Target, an Arm DNA-binding domain-containing protein from Pseudomonadota: MRLTDIAVKNAKPSEKPTKISDGKGLYLLVHPNGSKYWQAAYRFDGKQKVYSIGTYPAVSLAEARTSLLEMKSLLASGIDPLQQKRL

Starting binder, a 92-residue helical minibinder: MTIEEALEKAFYYAWRLKDDPEVGSREAIREAIEVVKDAYEVLKGKVPDEYLEDLANAVEYLKRAEAYGIRQDIDDAYAAVISAVMEYEDNQ

The site spans the target's strands and adjoining loops, where Lys19, Arg43 and Lys47 offer positive charge and Pro17, Tyr27, Leu29 and Val50 offer packing surface. The binder faces it with helices 1, 3 and 4. All structures and binding outcomes here come from computation, not measurement.

Each candidate makes swaps in the binder of the reference, the best design so far, and replaces it only by doing better.

Is Glu89 to Lys a gain or a loss for binding?

Result: Seemingly a large predicted loss, with no reliable pose. Glu89, on helix 4, forms a salt bridge with target Lys19; lysine probably brings repulsion instead.

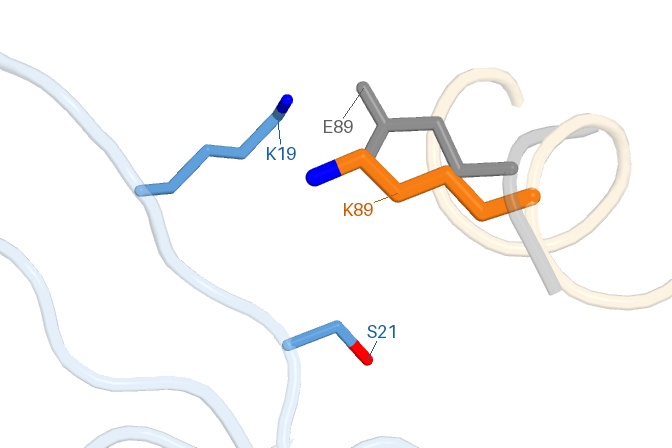
Glu89 to Lys on the earlier pose, with the old side chain gray, the new orange, and target Lys19 and Ser21 blue. In every panel, a dashed line is a polar contact in that particular model; some don't hold up in repeat predictions, and the text doesn't count them.

Do Glu8 to Trp, Asp54 to Asn, Tyr78 to Phe and Ser83 to His leave binding intact?

Result: No, they severely impair predicted binding, and placement becomes uncertain. Asn54 lacks the charge that pairs with target Arg43, and Phe78 the hydroxyl that bonds to target Gln39, but neither swap is tested alone.

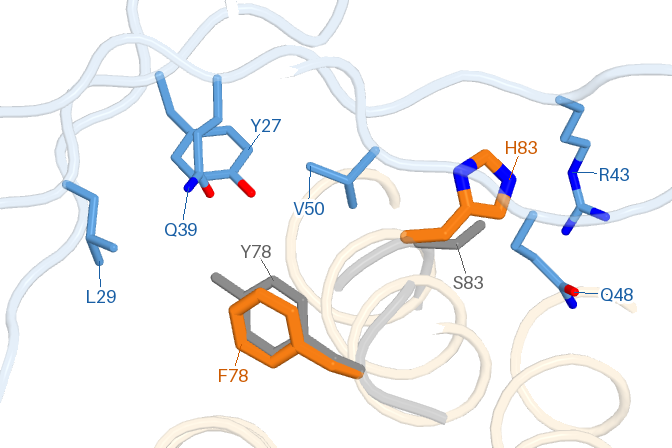
Tyr78 to Phe and Ser83 to His on the earlier pose, near target Gln39, Arg43 and Gln48.

Might a candidate with Glu8 to Asp, Glu50 to Gln, Ala79 to Leu and Glu89 to Leu bind more poorly?

Result: Yes, far poorer binding is expected, without a dependable pose. The acids paired with target Arg43 and Lys19 go, and leucine may crowd the spot where Ala79 meets target Gln48 and Lys49.

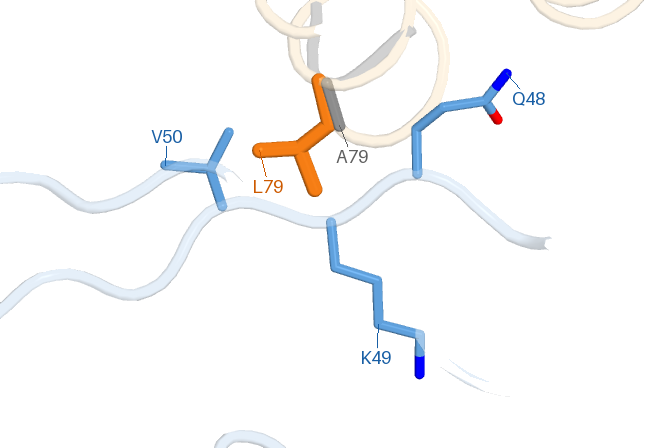
Ala79 to Leu on the earlier pose, beside target Gln48, Lys49 and Val50.

With Phe11 to Trp, Glu50 to Arg, Asn57 to Asp and Glu66 to Leu, is binding going to be worse?

Result: No, it is predicted to be better, and this becomes the reference. On helix 1, the larger Trp11 ring keeps target Pro17, Lys19 and Leu29 and adds Thr18. On helix 3, Asp57 gains a hydrogen bond to target Gln48, while Leu66 makes no lasting contact. The gains may outweigh the salt bridges to target Arg43 lost at binder positions 50 and 87.

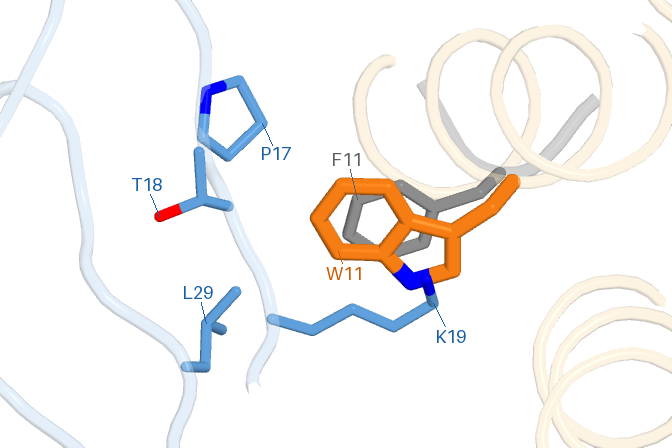
Phe11 to Trp with target Pro17, Thr18, Lys19 and Leu29.

Do Asp19 to Tyr, Tyr61 to Ala, Ala79 to Gly and Val85 to Gln do anything to binding?

Result: Yes, they greatly weaken predicted binding, and no trustworthy pose emerges. Asp19's hydrogen bond to target His31 and Val85's packing on target Lys19 are at stake, and glycine may loosen helix 4.

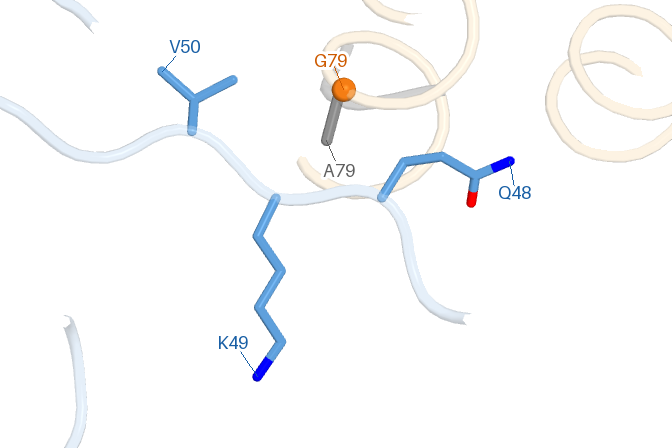
Ala79 to Gly beside target Gln48, Lys49 and Val50.

Are Glu8 to Val, Tyr12 to Phe, Ala80 to Leu and Ser83 to Asp a gain or a loss?

Result: Seemingly a heavy predicted loss, with the pose unresolved. Valine cannot keep the salt bridge Glu8 now makes with target Lys19, and leucine may be too bulky where Ala80 touches target Gln48.

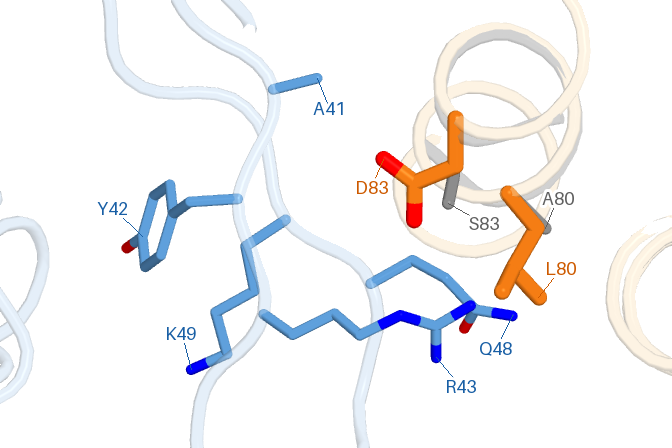
Ser83 to Asp and Ala80 to Leu on the earlier pose, near target Arg43 and Gln48.

Does binding survive Glu8 to Val, Ala80 to Pro, Ile82 to Arg and Val85 to Leu?

Result: No, predicted binding falls sharply, and the binder cannot be placed reliably. Proline may distort helix 4, and arginine puts positive charge where Ile82 packs against target Lys19 and Tyr27.

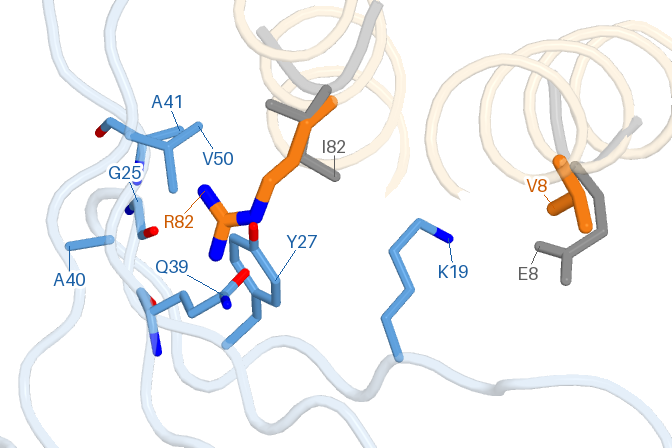
Ile82 to Arg and Glu8 to Val on the earlier pose, near target Lys19 and Tyr27.

Might Tyr61 to Glu make binding poorer?

Result: Yes, poorer binding is expected. Tyr61, on helix 3, only grazes target Lys47 and Gln48, whereas glutamate forms a salt bridge with Lys47. Binder Asp90, however, loses its hydrogen bond to the backbone of target Gly25. An added charge pair evidently need not improve the whole interface.

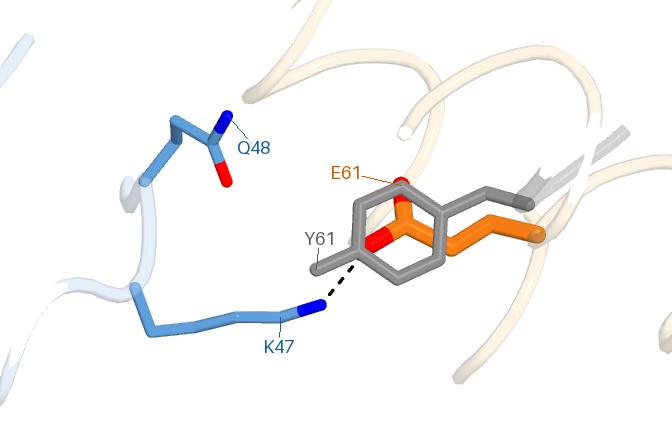
Tyr61 to Glu with target Lys47 and Gln48.

Will Glu8 to Gln, Asp54 to Glu, Ala79 to Tyr and Met86 to Leu make binding worse?

Result: Yes, much worse by prediction, with no convincing pose. Tyrosine may not fit Ala79's space, and branched leucine may not follow Met86 across target Gly25, Tyr27 and Ala41.

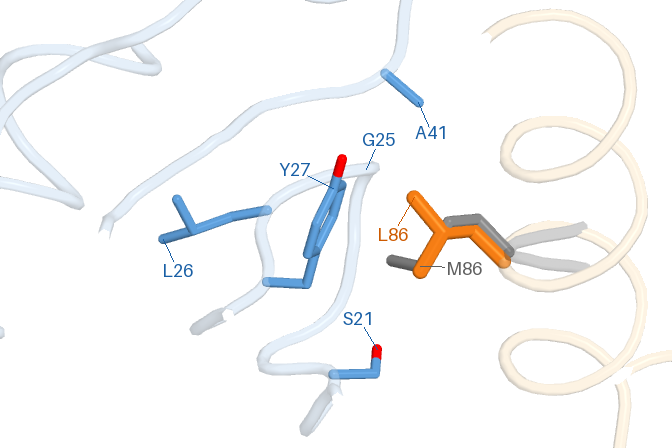
Met86 to Leu on the earlier pose, near target Gly25, Tyr27 and Ala41.

Do Glu34 to Ala, Arg50 to Glu, Val85 to Ile and Asn91 to Ser affect binding at all?

Result: Yes, they weaken predicted binding greatly. Ile85 only brushes target Lys19, where valine packs, and the other new residues make no lasting contact. Binder Glu8 loses target Lys19 and Trp15 loses target Leu29, though Glu87 regains target Arg43. These shifts do not clearly explain so large a drop.

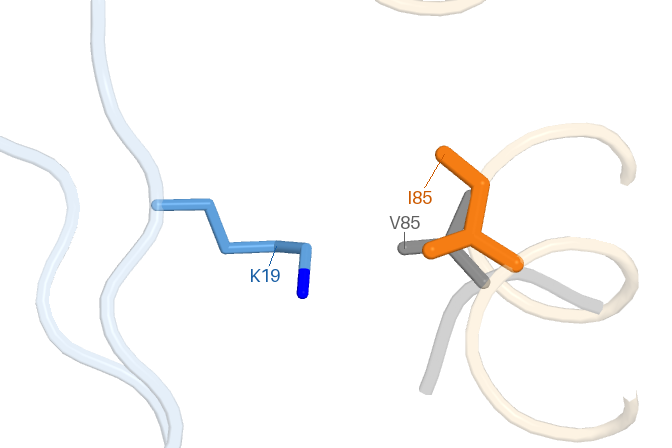
Val85 to Ile with target Lys19.

Would you call Lys18 to Met, Lys44 to Arg and Ser83 to Tyr a gain or a loss?

Result: Seemingly a predicted gain, and all three carry forward into the new reference. Ser83 packs only against target Gln48, while tyrosine's ring also covers target Ala41, Tyr42 and Arg43. That broader packing is the likeliest cause, since binder positions 18 and 44 make no sustained contact, but it is not isolated.

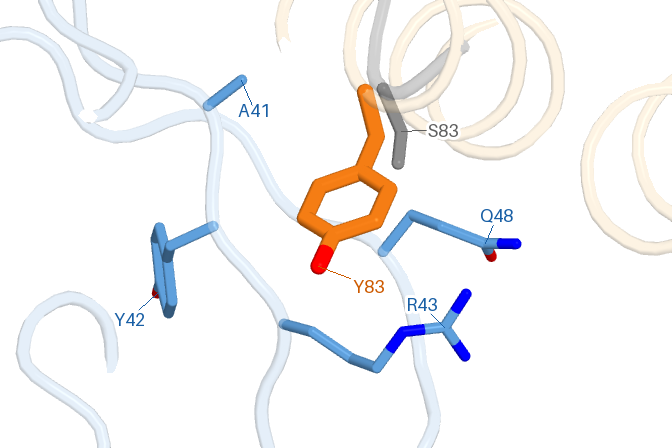
Ser83 to Tyr with target Ala41, Tyr42, Arg43 and Gln48.

Do Asp54 to Asn, Ile82 to Thr, Val85 to Phe and Glu89 to Met leave binding intact?

Result: No, predicted binding suffers badly, and the pose changes. Asn54 has no salt bridge with target Arg43. Position 82 leaves target Lys19, Tyr27 and Ala41 for Pro17 and Leu29, while Phe85 and Met89 move toward target Pro17 and Lys16. Smaller, polar threonine may anchor helix 4 less well.

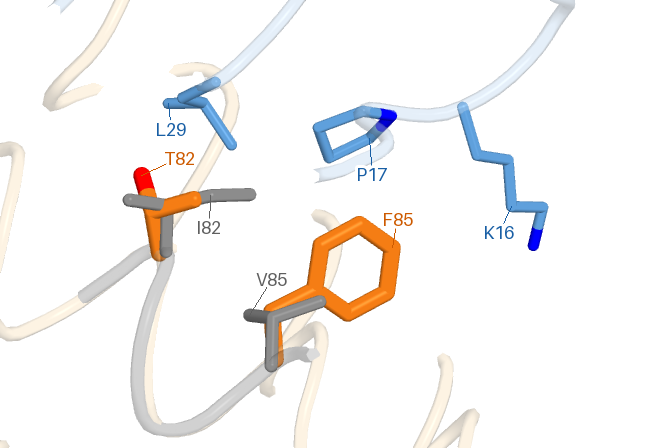
Ile82 to Thr and Val85 to Phe, with the old binder on the new pose, near target Lys16, Pro17 and Leu29.

Might Asp54 to Asn, Tyr78 to Lys and Tyr83 to Phe give poorer binding?

Result: Yes, far poorer binding is expected. Phe83 keeps tyrosine's packing partners, so suspicion falls on the other swaps. Asn54 holds target Arg43 by a hydrogen bond instead of a salt bridge, and Lys78 gives up Tyr78's contacts with target Tyr27 and Val50.

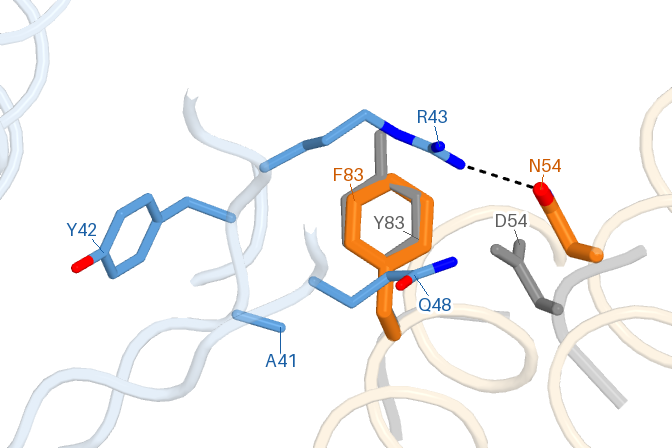
Tyr83 to Phe and Asp54 to Asn with target Ala41, Tyr42, Arg43 and Gln48.

Is the Asp49 to Gln candidate going to bind worse?

Result: No, about equally by prediction, so the reference stays. Neither side chain at this helix 3 position keeps contact with the target, which probably explains the indifference.

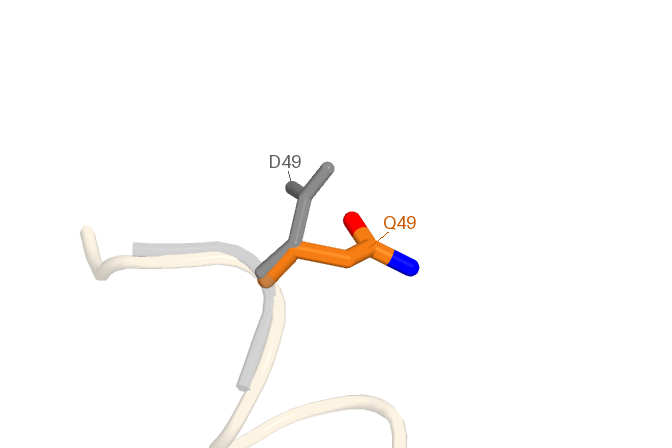
Asp49 to Gln, with no target residue close enough to draw.

Do Asp19 to Glu, Tyr78 to Trp, Ile82 to Thr and Glu89 to Tyr change binding?

Result: Yes, they markedly weaken predicted binding, leaving the pose in doubt. Longer glutamate may misalign the bond to target His31, tryptophan may crowd target Val50, and threonine offers target Tyr27 less nonpolar surface.

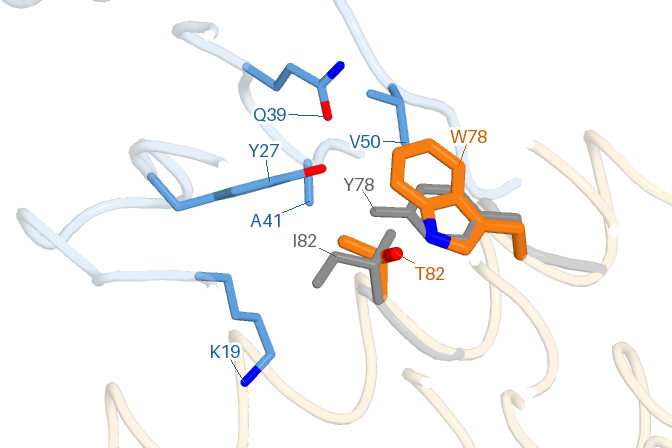
Tyr78 to Trp and Ile82 to Thr on the earlier pose, near target Lys19, Tyr27 and Val50.

Is Glu89 to Val a gain or a loss?

Result: Seemingly a predicted gain, making this the reference. The salt bridge to target Lys19 disappears, valine just skims target Ser21, and binder Met86 loses target Gly25, so the contacts do not explain the improvement. The bridge is dispensable here, suggesting that lysine's earlier trouble lay in its positive charge.

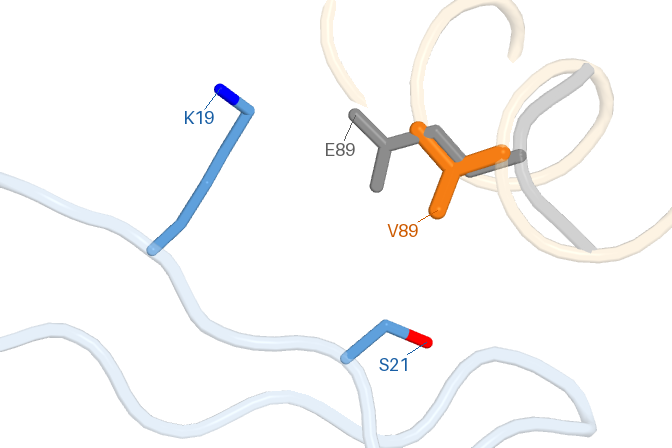
Glu89 to Val with target Lys19 and Ser21.

Do Trp11 to Glu, Asp76 to Glu and Asp90 to Ile preserve binding?

Result: No, they greatly impair predicted binding, and no pose is credible. Glu11 lacks the ring that covers target Pro17 and Leu29. Isoleucine cannot make Asp90's hydrogen bonds to target Ser21 and the Lys24 and Gly25 backbone, and Glu76 lengthens the partner of target Lys47.

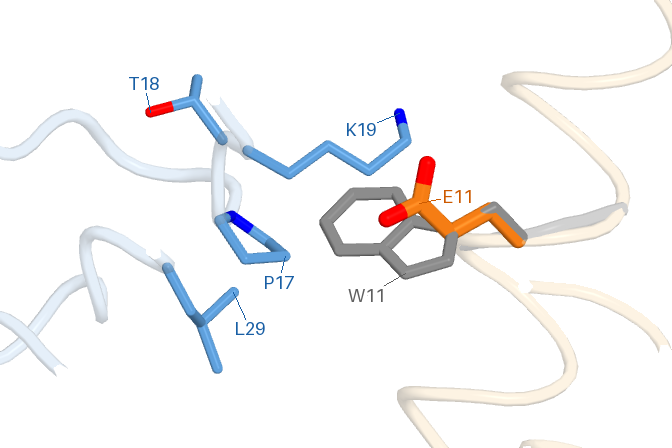
Trp11 to Glu on the earlier pose, near target Pro17, Thr18, Lys19 and Leu29.

Might Glu8 to Ser, Asp19 to Ile and Tyr61 to Leu make binding poorer?

Result: Yes, much poorer binding is expected, in a different pose. Position 8 leaves target Lys19 for His31 and Pro32, while Ile19 and Leu61 lose touch with the target. Removing both acids may free helix 1 to shift.

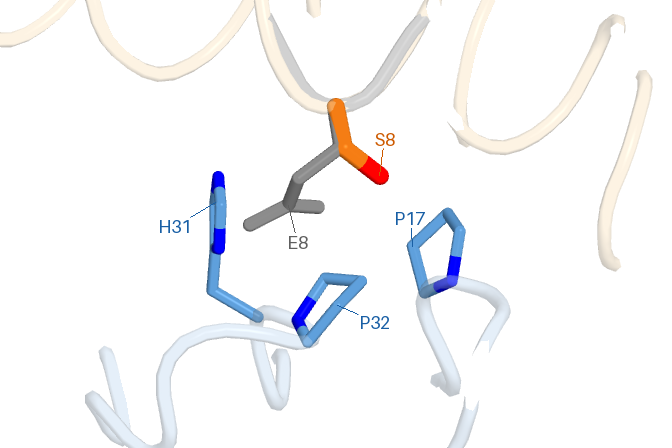
Glu8 to Ser, with the old binder on the new pose, near target Pro17, His31 and Pro32.

The best design overall is the Glu89 to Val candidate, with a confidently modelled interface and far better predicted binding than the start. It also carries Trp11, Met18, Arg44, Arg50, Asp57, Leu66 and Tyr83.

Final binder: MTIEEALEKAWYYAWRLMDDPEVGSREAIREAIEVVKDAYEVLRGKVPDRYLEDLADAVEYLKRALAYGIRQDIDDAYAAVIYAVMEYVDNQ

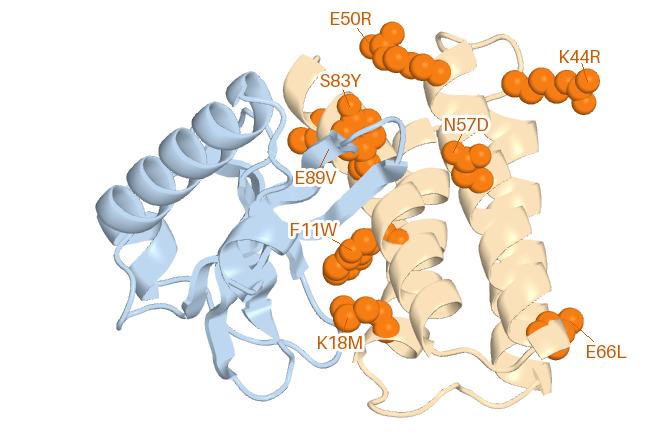
The final complex, with the target pale blue, the binder pale orange and side chains that differ from the start as orange spheres.

What does this target want from a binder? The predictions favor aromatic rings at binder positions 11, 12 and 15 around target Pro17, at 78 against target Val50, and at 83 across target Ala41 to Arg43. Helix 4 pairs its rings with nonpolar Ile82, Val85 and Met86 over target Lys19 and Tyr27, and small alanines at 79 and 80 against target Gln48.

They also favor well-placed acids: Glu8 for target Lys19, Asp19 for His31, Asp54 and Asp57 for Arg43 and Gln48, Asp76 for Lys47, and Asp90 for Ser21 and the following loop. At binder position 89, valine is preferred to glutamate.

The clearest swaps to avoid are lysine at 89 and glutamate at 61, each unfavorable alone. Bulk at 79 or 80, polar residues at 82 and neutral ones at 8 or 54 also look risky, though that evidence comes only from combined swaps.